Substitutions in a minibinder against ribosome production factor 1

The site on ribosome production factor 1 from Myxobolidae posed a mixed chemical problem. A strand edge offered backbone hydrogen bonds, a neighbouring patch of aromatic and aliphatic side chains offered surface to bury, and charged residues lined the rim. The starting binder, 85 residues long, met these mainly with a helix, a strand and the loop between them. All structures and all changes in binding described here were computed, and none was checked by experiment.

Target sequence: MTLVHLPNGPTAVFRMSGVKLPHEIHNHATRTSHNPELILTNFKTPIGKILATMLRGLFPKNENKFGRQVATWQNQKDFIFFRQYRYMFEGKEKAELQEIGPKFTLKLQKLIDGLYSTDNPKLIWSYKDKKDNFKRCEL

Starting binder: GKEEDVSLDKLVEFILDMSEMFSGNSGKYLIIFKLPEEQFKKVAKEIQERVDKDPSRSIMFLLGFKDPGRVYFALDKNDLEKKRN

The predicted pose of the binder on its target:
């Protein structure tokens, strides 16, 4: 999955894995038209903050808390987990979460200064998937 | 985790669900799925047909790439209607 911020970039190239549709999720909830509340977790580095801004920009700014829907982007060891939930209150202080879906995982491969290009991209960052580099906390 | 086998129908449903989920976004984004040329043609055709049946939403585009000389295919609601006779 490649995400291009228009009109001038940046461009984030991701590897995507673990895709499940709502109907593939046990006891899934149904998504409504309410804009979800958005949670982005553990984006700490300069690159991670750029990604968090881009991923936040995929959602409307106008969150609707009355929809009781939350979408989450969780960075964990440079894997970005996307999940979406509906929450219900059982009494005053107890909430139950029910997964809506879809769910997937992103792994950043490249961050490009500019629009998407396969020929001579201006790289801000590139994932090093070589055996000599096991550093996993770059976001 | 590695990518699992993804059926054509599953991929199409996922792209359309993401397009709906991200509609009215606060930024202007183009989303691209890198696919083998044969899979791209099938996905692009199926997405185009489903968008024609649902005029209520803008769709984010899918671009396929072929190595070398990658194939670009941008889907825009207006462009889809222009391509129809």
């Amino acid at each position: 999955m490649t995400l291009v911020h228009l009109p001038n970039g940046p461009t984030a190239v991701f590897r995507m894995s673990g895709v499940k549709l709502p109907h593939e999720i046990h006891n899934h909830a149904t998504r409504t038209s309410h804009n979800p509340e958005l949670i982005l977790t553990n984006f700490k580095t300069p690159i991670g903050k750029i990604l968090a801004t881009m991923l936040r920009g995929l959602f409307p700014k106008n969150e609707n808390k009355f929809g009781r829907q939350v979408a989450t982007w969780q960075n964990q060891k440079d894997f970005i987990f996307f999940r979406q939930y509906r929450y219900m209150f059982e009494g005053k202080e107890k909430a139950e979460l029910q997964e809506i879906g879809p769910k997937f995982t992103l792994k950043l491969q490249k961050l490009i200064d500019g629009l998407y290009s396969t020929d001579n991209p201006k790289l801000i960052w590139s994932y090093k998937d070589k055996k000599d580099n096991f550093k996993r906390c770059e976001l | 985790g590695k990518e699992e086998d993804v059926s054509l129908d599953k991929l199409v449903e996922f792209i359309l669900d993401m397009s709906e989920m991200f509609s009215g976004n606060s930024g202007k984004y183009l989303i691209i799925f890198k696919l083998p040329e044969e899979q791209f043609k099938k996905v692009a055709k199926e997405i185009q047909e489903r968008v024609d049946k649902d005029p209520s939403r803008s769709i984010m585009f899918l671009l396929g790439f072929k190595d070398p000389g990658r194939v670009y295919f941008a889907l825009d609601k207006n462009d889809l209607e222009k391509k129809r006779n």

Each mutant was made from the running best and compared with it. Residues belong to the binder unless marked as the target's.

1. M21T, N25A and S26K gave a better predicted binder than the start. In the first helix, T21 kept methionine's contacts with target F59 and F82, left target P102 and added a hydrogen bond to target R31. In the loop, A25 and G24 formed backbone hydrogen bonds with target L58, while position 26 lost its hold on target G57, F59 and K61. The new hydroxyl or the rearranged loop may have helped, and all three substitutions were carried forward.

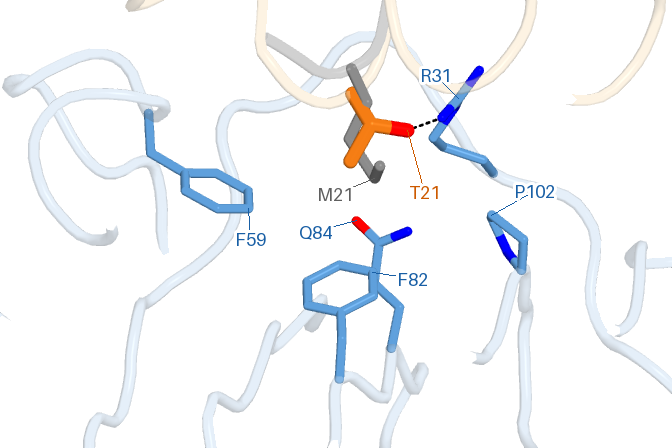
M21T, with the old side chain in gray, the new one in orange and target R31, F59, F82, Q84 and P102 in blue. Dashes in these pictures mark polar contacts in a single prediction; a bond that most other predictions lack is treated as absent in the text.

2. E13A, D67P and R70H left predicted affinity about the same. The shortened helix residue A13 only grazed target L21, while loop residue H70 settled against target Y116 and P67 brushed target T118. These contacts may have been minor or may have offset one another, and none of the substitutions was kept.

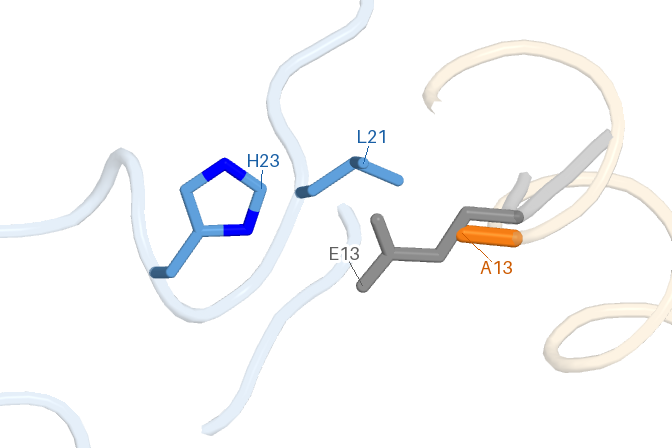
E13A beside target L21 and H23.

3. K10V with R70Y was about level with the running best by the score and was set aside. Helix residue K10 had formed a salt bridge with target E24 and a hydrogen bond to the backbone of target V19, whereas valine retained only contact with target L21. Y70 found no steady partner. The lysine's polar bonds therefore seemed dispensable, perhaps because water competes for them.

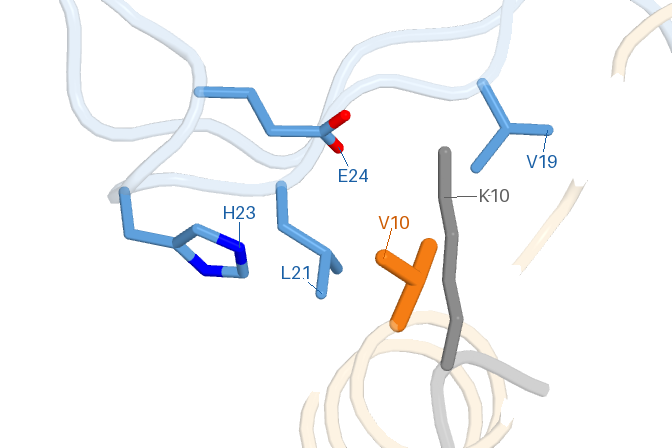
K10V with target V19, L21, H23 and E24.

4. D17N and F22Y produced a far poorer predicted binder. In the helix, D17 had paired with target R31, and F22 had nestled among target L58, F59, W73, F82 and F104. The mutant could not be placed reliably, so its contacts were unknown. Burying a hydroxyl in that nonpolar pocket was a plausible cost, although the lost charge could have contributed.

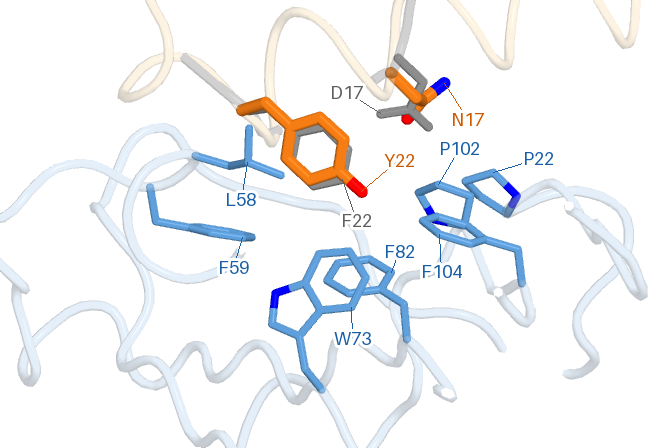
F22Y and D17N with target P22, L58, F59, W73, F82, P102 and F104.

5. E20D, Y29H and L30M lowered predicted affinity. D20 preserved the salt bridge to target R31. On the strand, H29 kept tyrosine's neighbours and added a hydrogen bond to the backbone of target M54, while M30 stayed paired with target V4 but lost side-chain contact with target V4 and L6. That loss, or the smaller and more polar ring, may have outweighed the added bond.

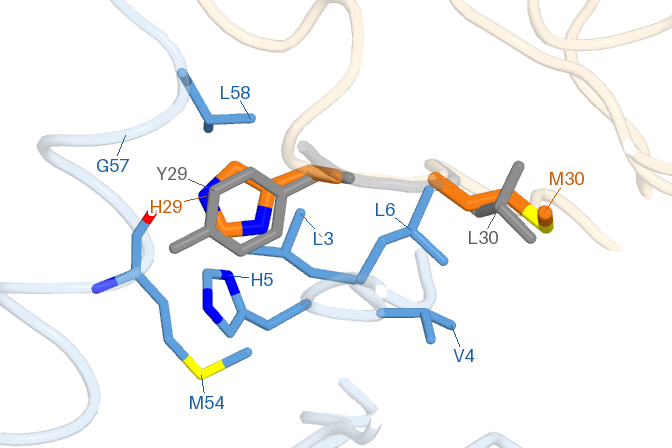
Y29H and L30M against target L3 to L6, M54, G57 and L58.

6. F33H with R70F was inferior by the score. Strand residue 33 still lay against target M1 and M16, and F70 gained contact with target Y116, so lost contacts did not explain the result. Histidine may be too polar a partner for the methionines.

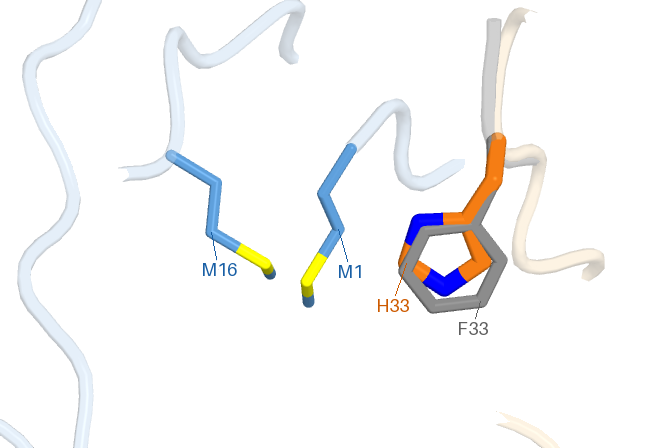
F33H beside target M1 and M16.

7. K28F and Y29N made predicted affinity far lower, and no dependable bound structure emerged. K28 had bonded to target L6 through its backbone, which phenylalanine could also do in principle. Y29 had covered target H5, M54, G57 and L58, so exchanging its ring for a small amide seemed the likelier cause.

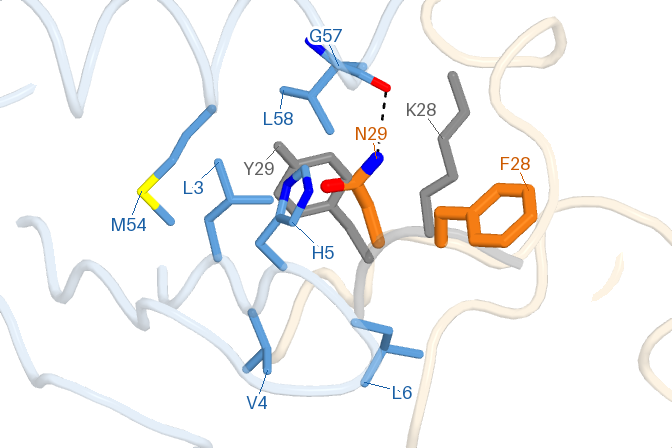
Y29N and K28F with target L3 to L6, M54, G57 and L58.

8. G27E with K66E was superior by the score. Glycine had only skimmed target L6, whereas E27 hydrogen-bonded to target H5 and paired its backbone with target G57. Neighbouring K26 engaged target R56 and G57, although F22 and G24 gave up some contacts. Since E66, like K66, had no steady partner, a better anchored loop around E27 was the probable source of the gain. Both substitutions entered the running best.

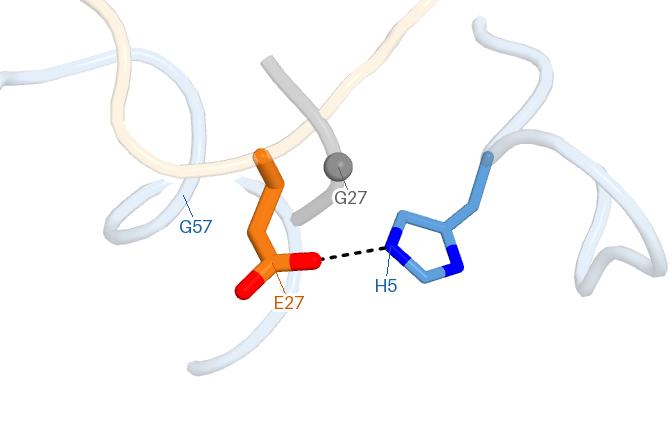
G27E near target H5 and G57, with the old binder laid onto the new pose.

9. Y29E and L30F gave a much poorer predicted binder whose position on the target was uncertain. By now Y29 also touched target L3 and V4 and hydrogen-bonded to the backbone of target M54. A carboxylate would probably be costly to bury there, and the bulkier F30 might have disturbed the pairing with target V4.

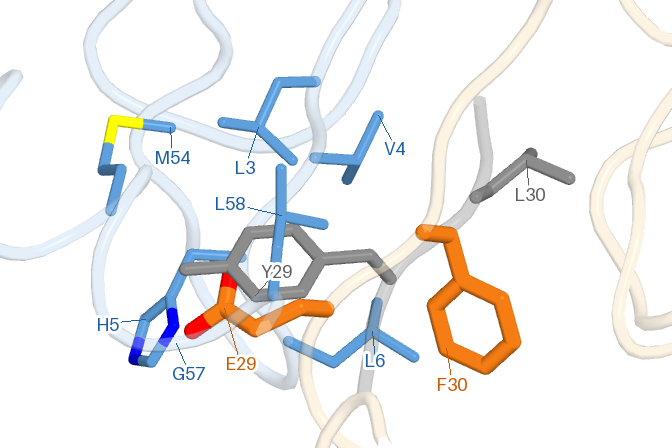
Y29E and L30F with target L3 to L6, M54, G57 and L58.

10. K28A with I31P was far inferior by the score and yielded no trustworthy complex. I31 had rested on target M1 and L3, between residues whose backbones paired with target V4 and T2. Proline lacks an amide hydrogen and restricts the backbone, so it may have distorted the whole strand.

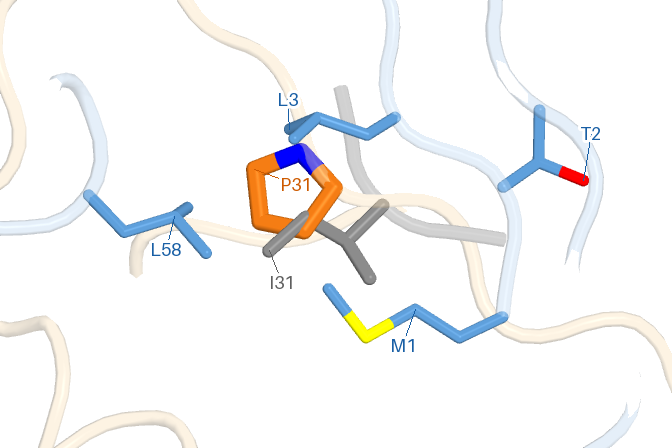
I31P with target M1, T2, L3 and L58.

11. With Y29W and L30M, predicted affinity was lower. W29 covered the same residues as tyrosine, but its hydrogen bond moved from the backbone of target M54 to that of target G57, and K26 and E27 lost their backbone bonds to that glycine. M30 gained contact with target V4 and L6. The larger ring may have displaced the loop, though M30, also present in mutant 5, could not be cleared.

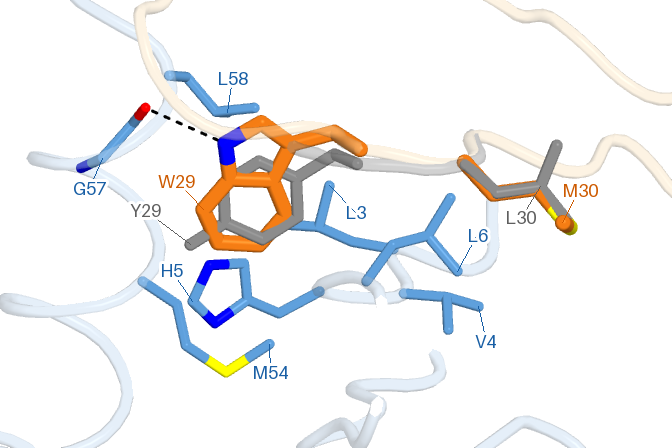
Y29W and L30M against target L3 to L6, M54, G57 and L58.

12. K2S, E3K and E27Y made a poorer predicted binder. Y27 retained the backbone bond to target G57 but leaned on target H5 without hydrogen-bonding to it, and K26 left target R56. Near the amino terminus, the charge reversal at position 3 removed contact with target R15. Any of these losses could have mattered.

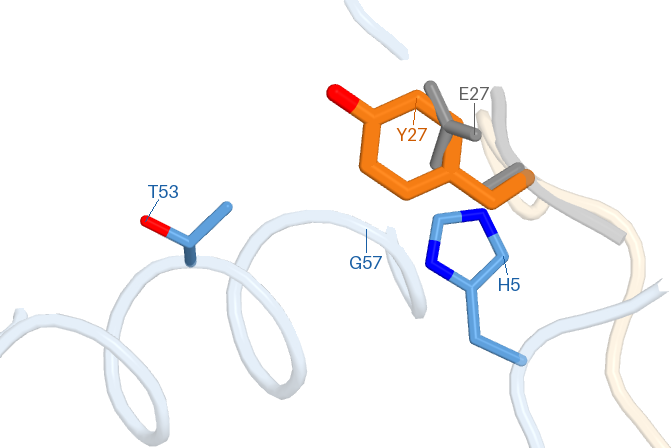
E27Y beside target H5, T53 and G57.

13. F33Y with E38Q was inferior by the score. Y33 kept target M1 but lost target M16, and Q38 in the second helix dropped a marginal contact with target T118. Together with mutant 6, this suggested that the methionines prefer a wholly nonpolar ring.

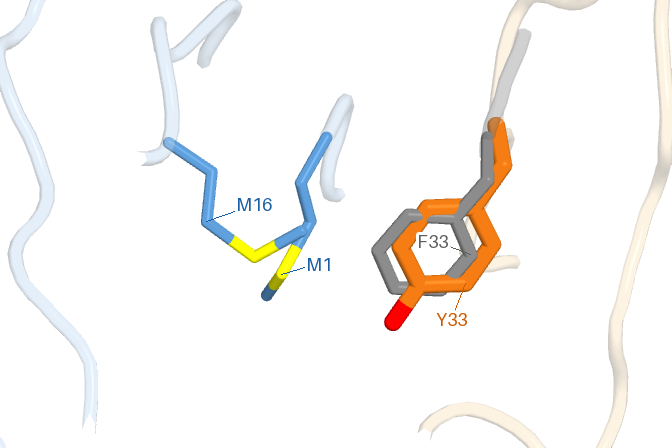
F33Y beside target M1 and M16.

14. L30Q and I31Y sharply lowered predicted affinity, leaving no reliable bound arrangement. L30 had paired with target V4, and I31 had fitted against target M1 and L3. Tyrosine may have been too large for that space, or glutamine may have weakened the strand's nonpolar packing.

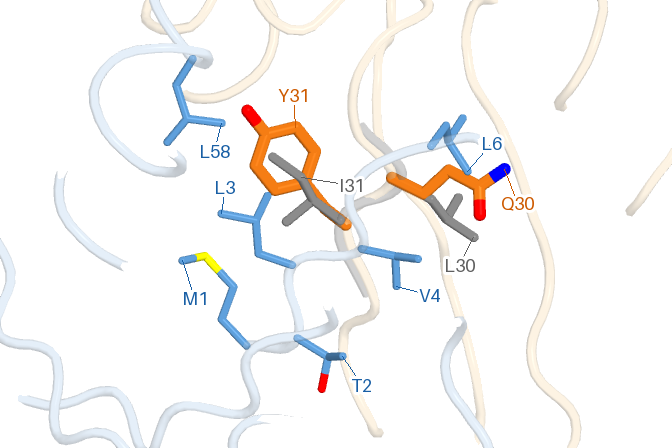
I31Y and L30Q with target M1 to V4, L6 and L58.

15. V6E and E27K gave a far poorer predicted binder. E6 lost valine's nonpolar contact with target V19, and K27 lost glutamate's bonds to target H5 and G57. New contacts from L30 to target V4 and from K34 to target Y116 evidently did not compensate. The result fitted a preference for glutamate at 27, without separating it from the change at 6.

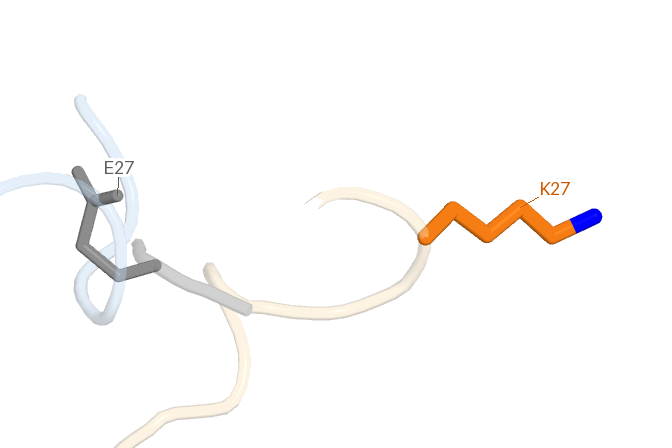
E27K, with the old binder laid onto the new pose and no target residue near enough to draw.

16. D17E with Q39K raised predicted affinity. The longer E17 gave up the salt bridge to target R31, stayed on target P102 and reached target P22. E20 gained a backbone hydrogen bond with target R31, E13 lost its bond to target H23, and position 39 still had no steady partner. This mixed exchange did not clearly explain the gain. Both substitutions were carried forward.

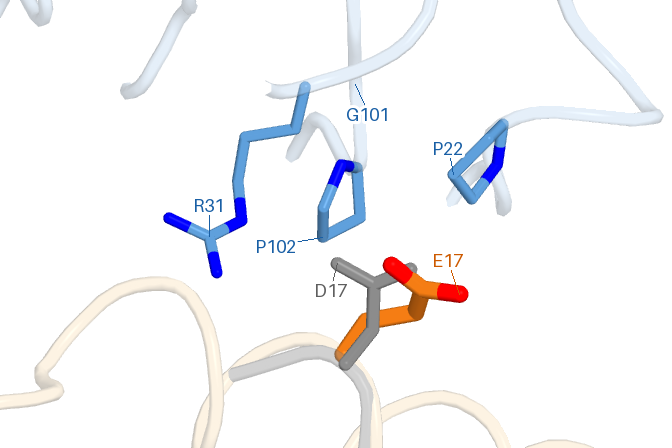
D17E with target P22, R31, G101 and P102.

17. Y29A, F40A and D76V were together far inferior by the score. A29 made only glancing contacts where tyrosine had filled the site and bonded to target M54. In the second helix, A40 lost phenylalanine's contacts with target Y116 and S117. Position 76 had no steady partner before or after, while E3 and E4 lost theirs. Removing both aromatic rings probably left too little surface buried.

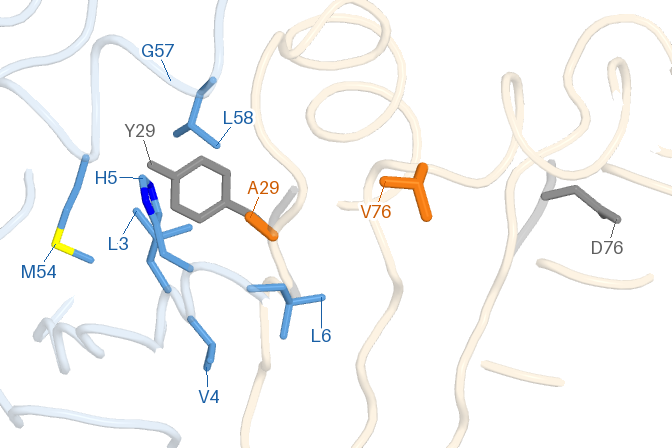
Y29A and D76V with target L3 to L6, M54, G57 and L58.

The overall best was mutant 16, carrying D17E, M21T, N25A, S26K, G27E, Q39K and K66E. It was a far better predicted binder than the start, and its interface was modelled with confidence.

Final binder: GKEEDVSLDKLVEFILEMSETFSGAKEKYLIIFKLPEEKFKKVAKEIQERVDKDPSRSIMFLLGFEDPGRVYFALDKNDLEKKRN

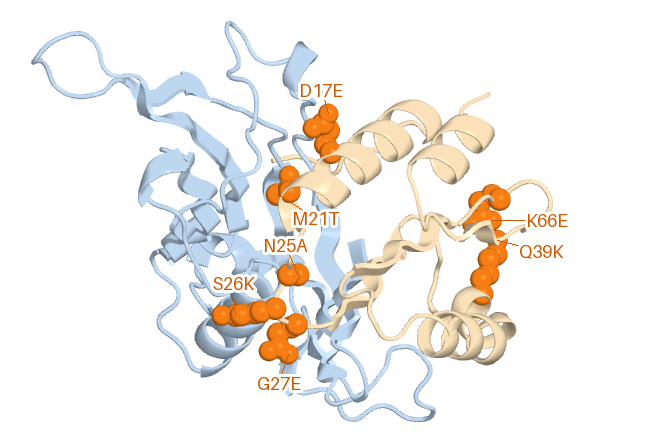
The final complex, with the target in pale blue, the binder in pale orange and side chains that differ from the start as orange spheres.

For this target, the predictions favored a binder strand whose positions 28, 30 and 32 paired with the backbone of target L6, V4 and T2. That strand carried tyrosine at 29 against target M54 and L58, isoleucine at 31 against target M1 and L3, and phenylalanine at 33 against target M1 and M16. They also favored a loop held at target H5 and G57 by glutamate at 27. In the helix, the preferred set was glutamate at 17, phenylalanine at 22 in the aromatic pocket, and threonine at 21, whose final hydrogen-bond partner was target Q84. F14 and M18, never varied, added nonpolar contact, as did F40, while positions 10, 13 and 70 appeared more tolerant.

Because substitutions always came in groups, each preference remained an inference. Within that limit, the predictions argued against proline or a bulky ring at 31, polar rings at 22 or 33, tyrosine or lysine at 27, and any tested replacement of Y29, especially one without a ring.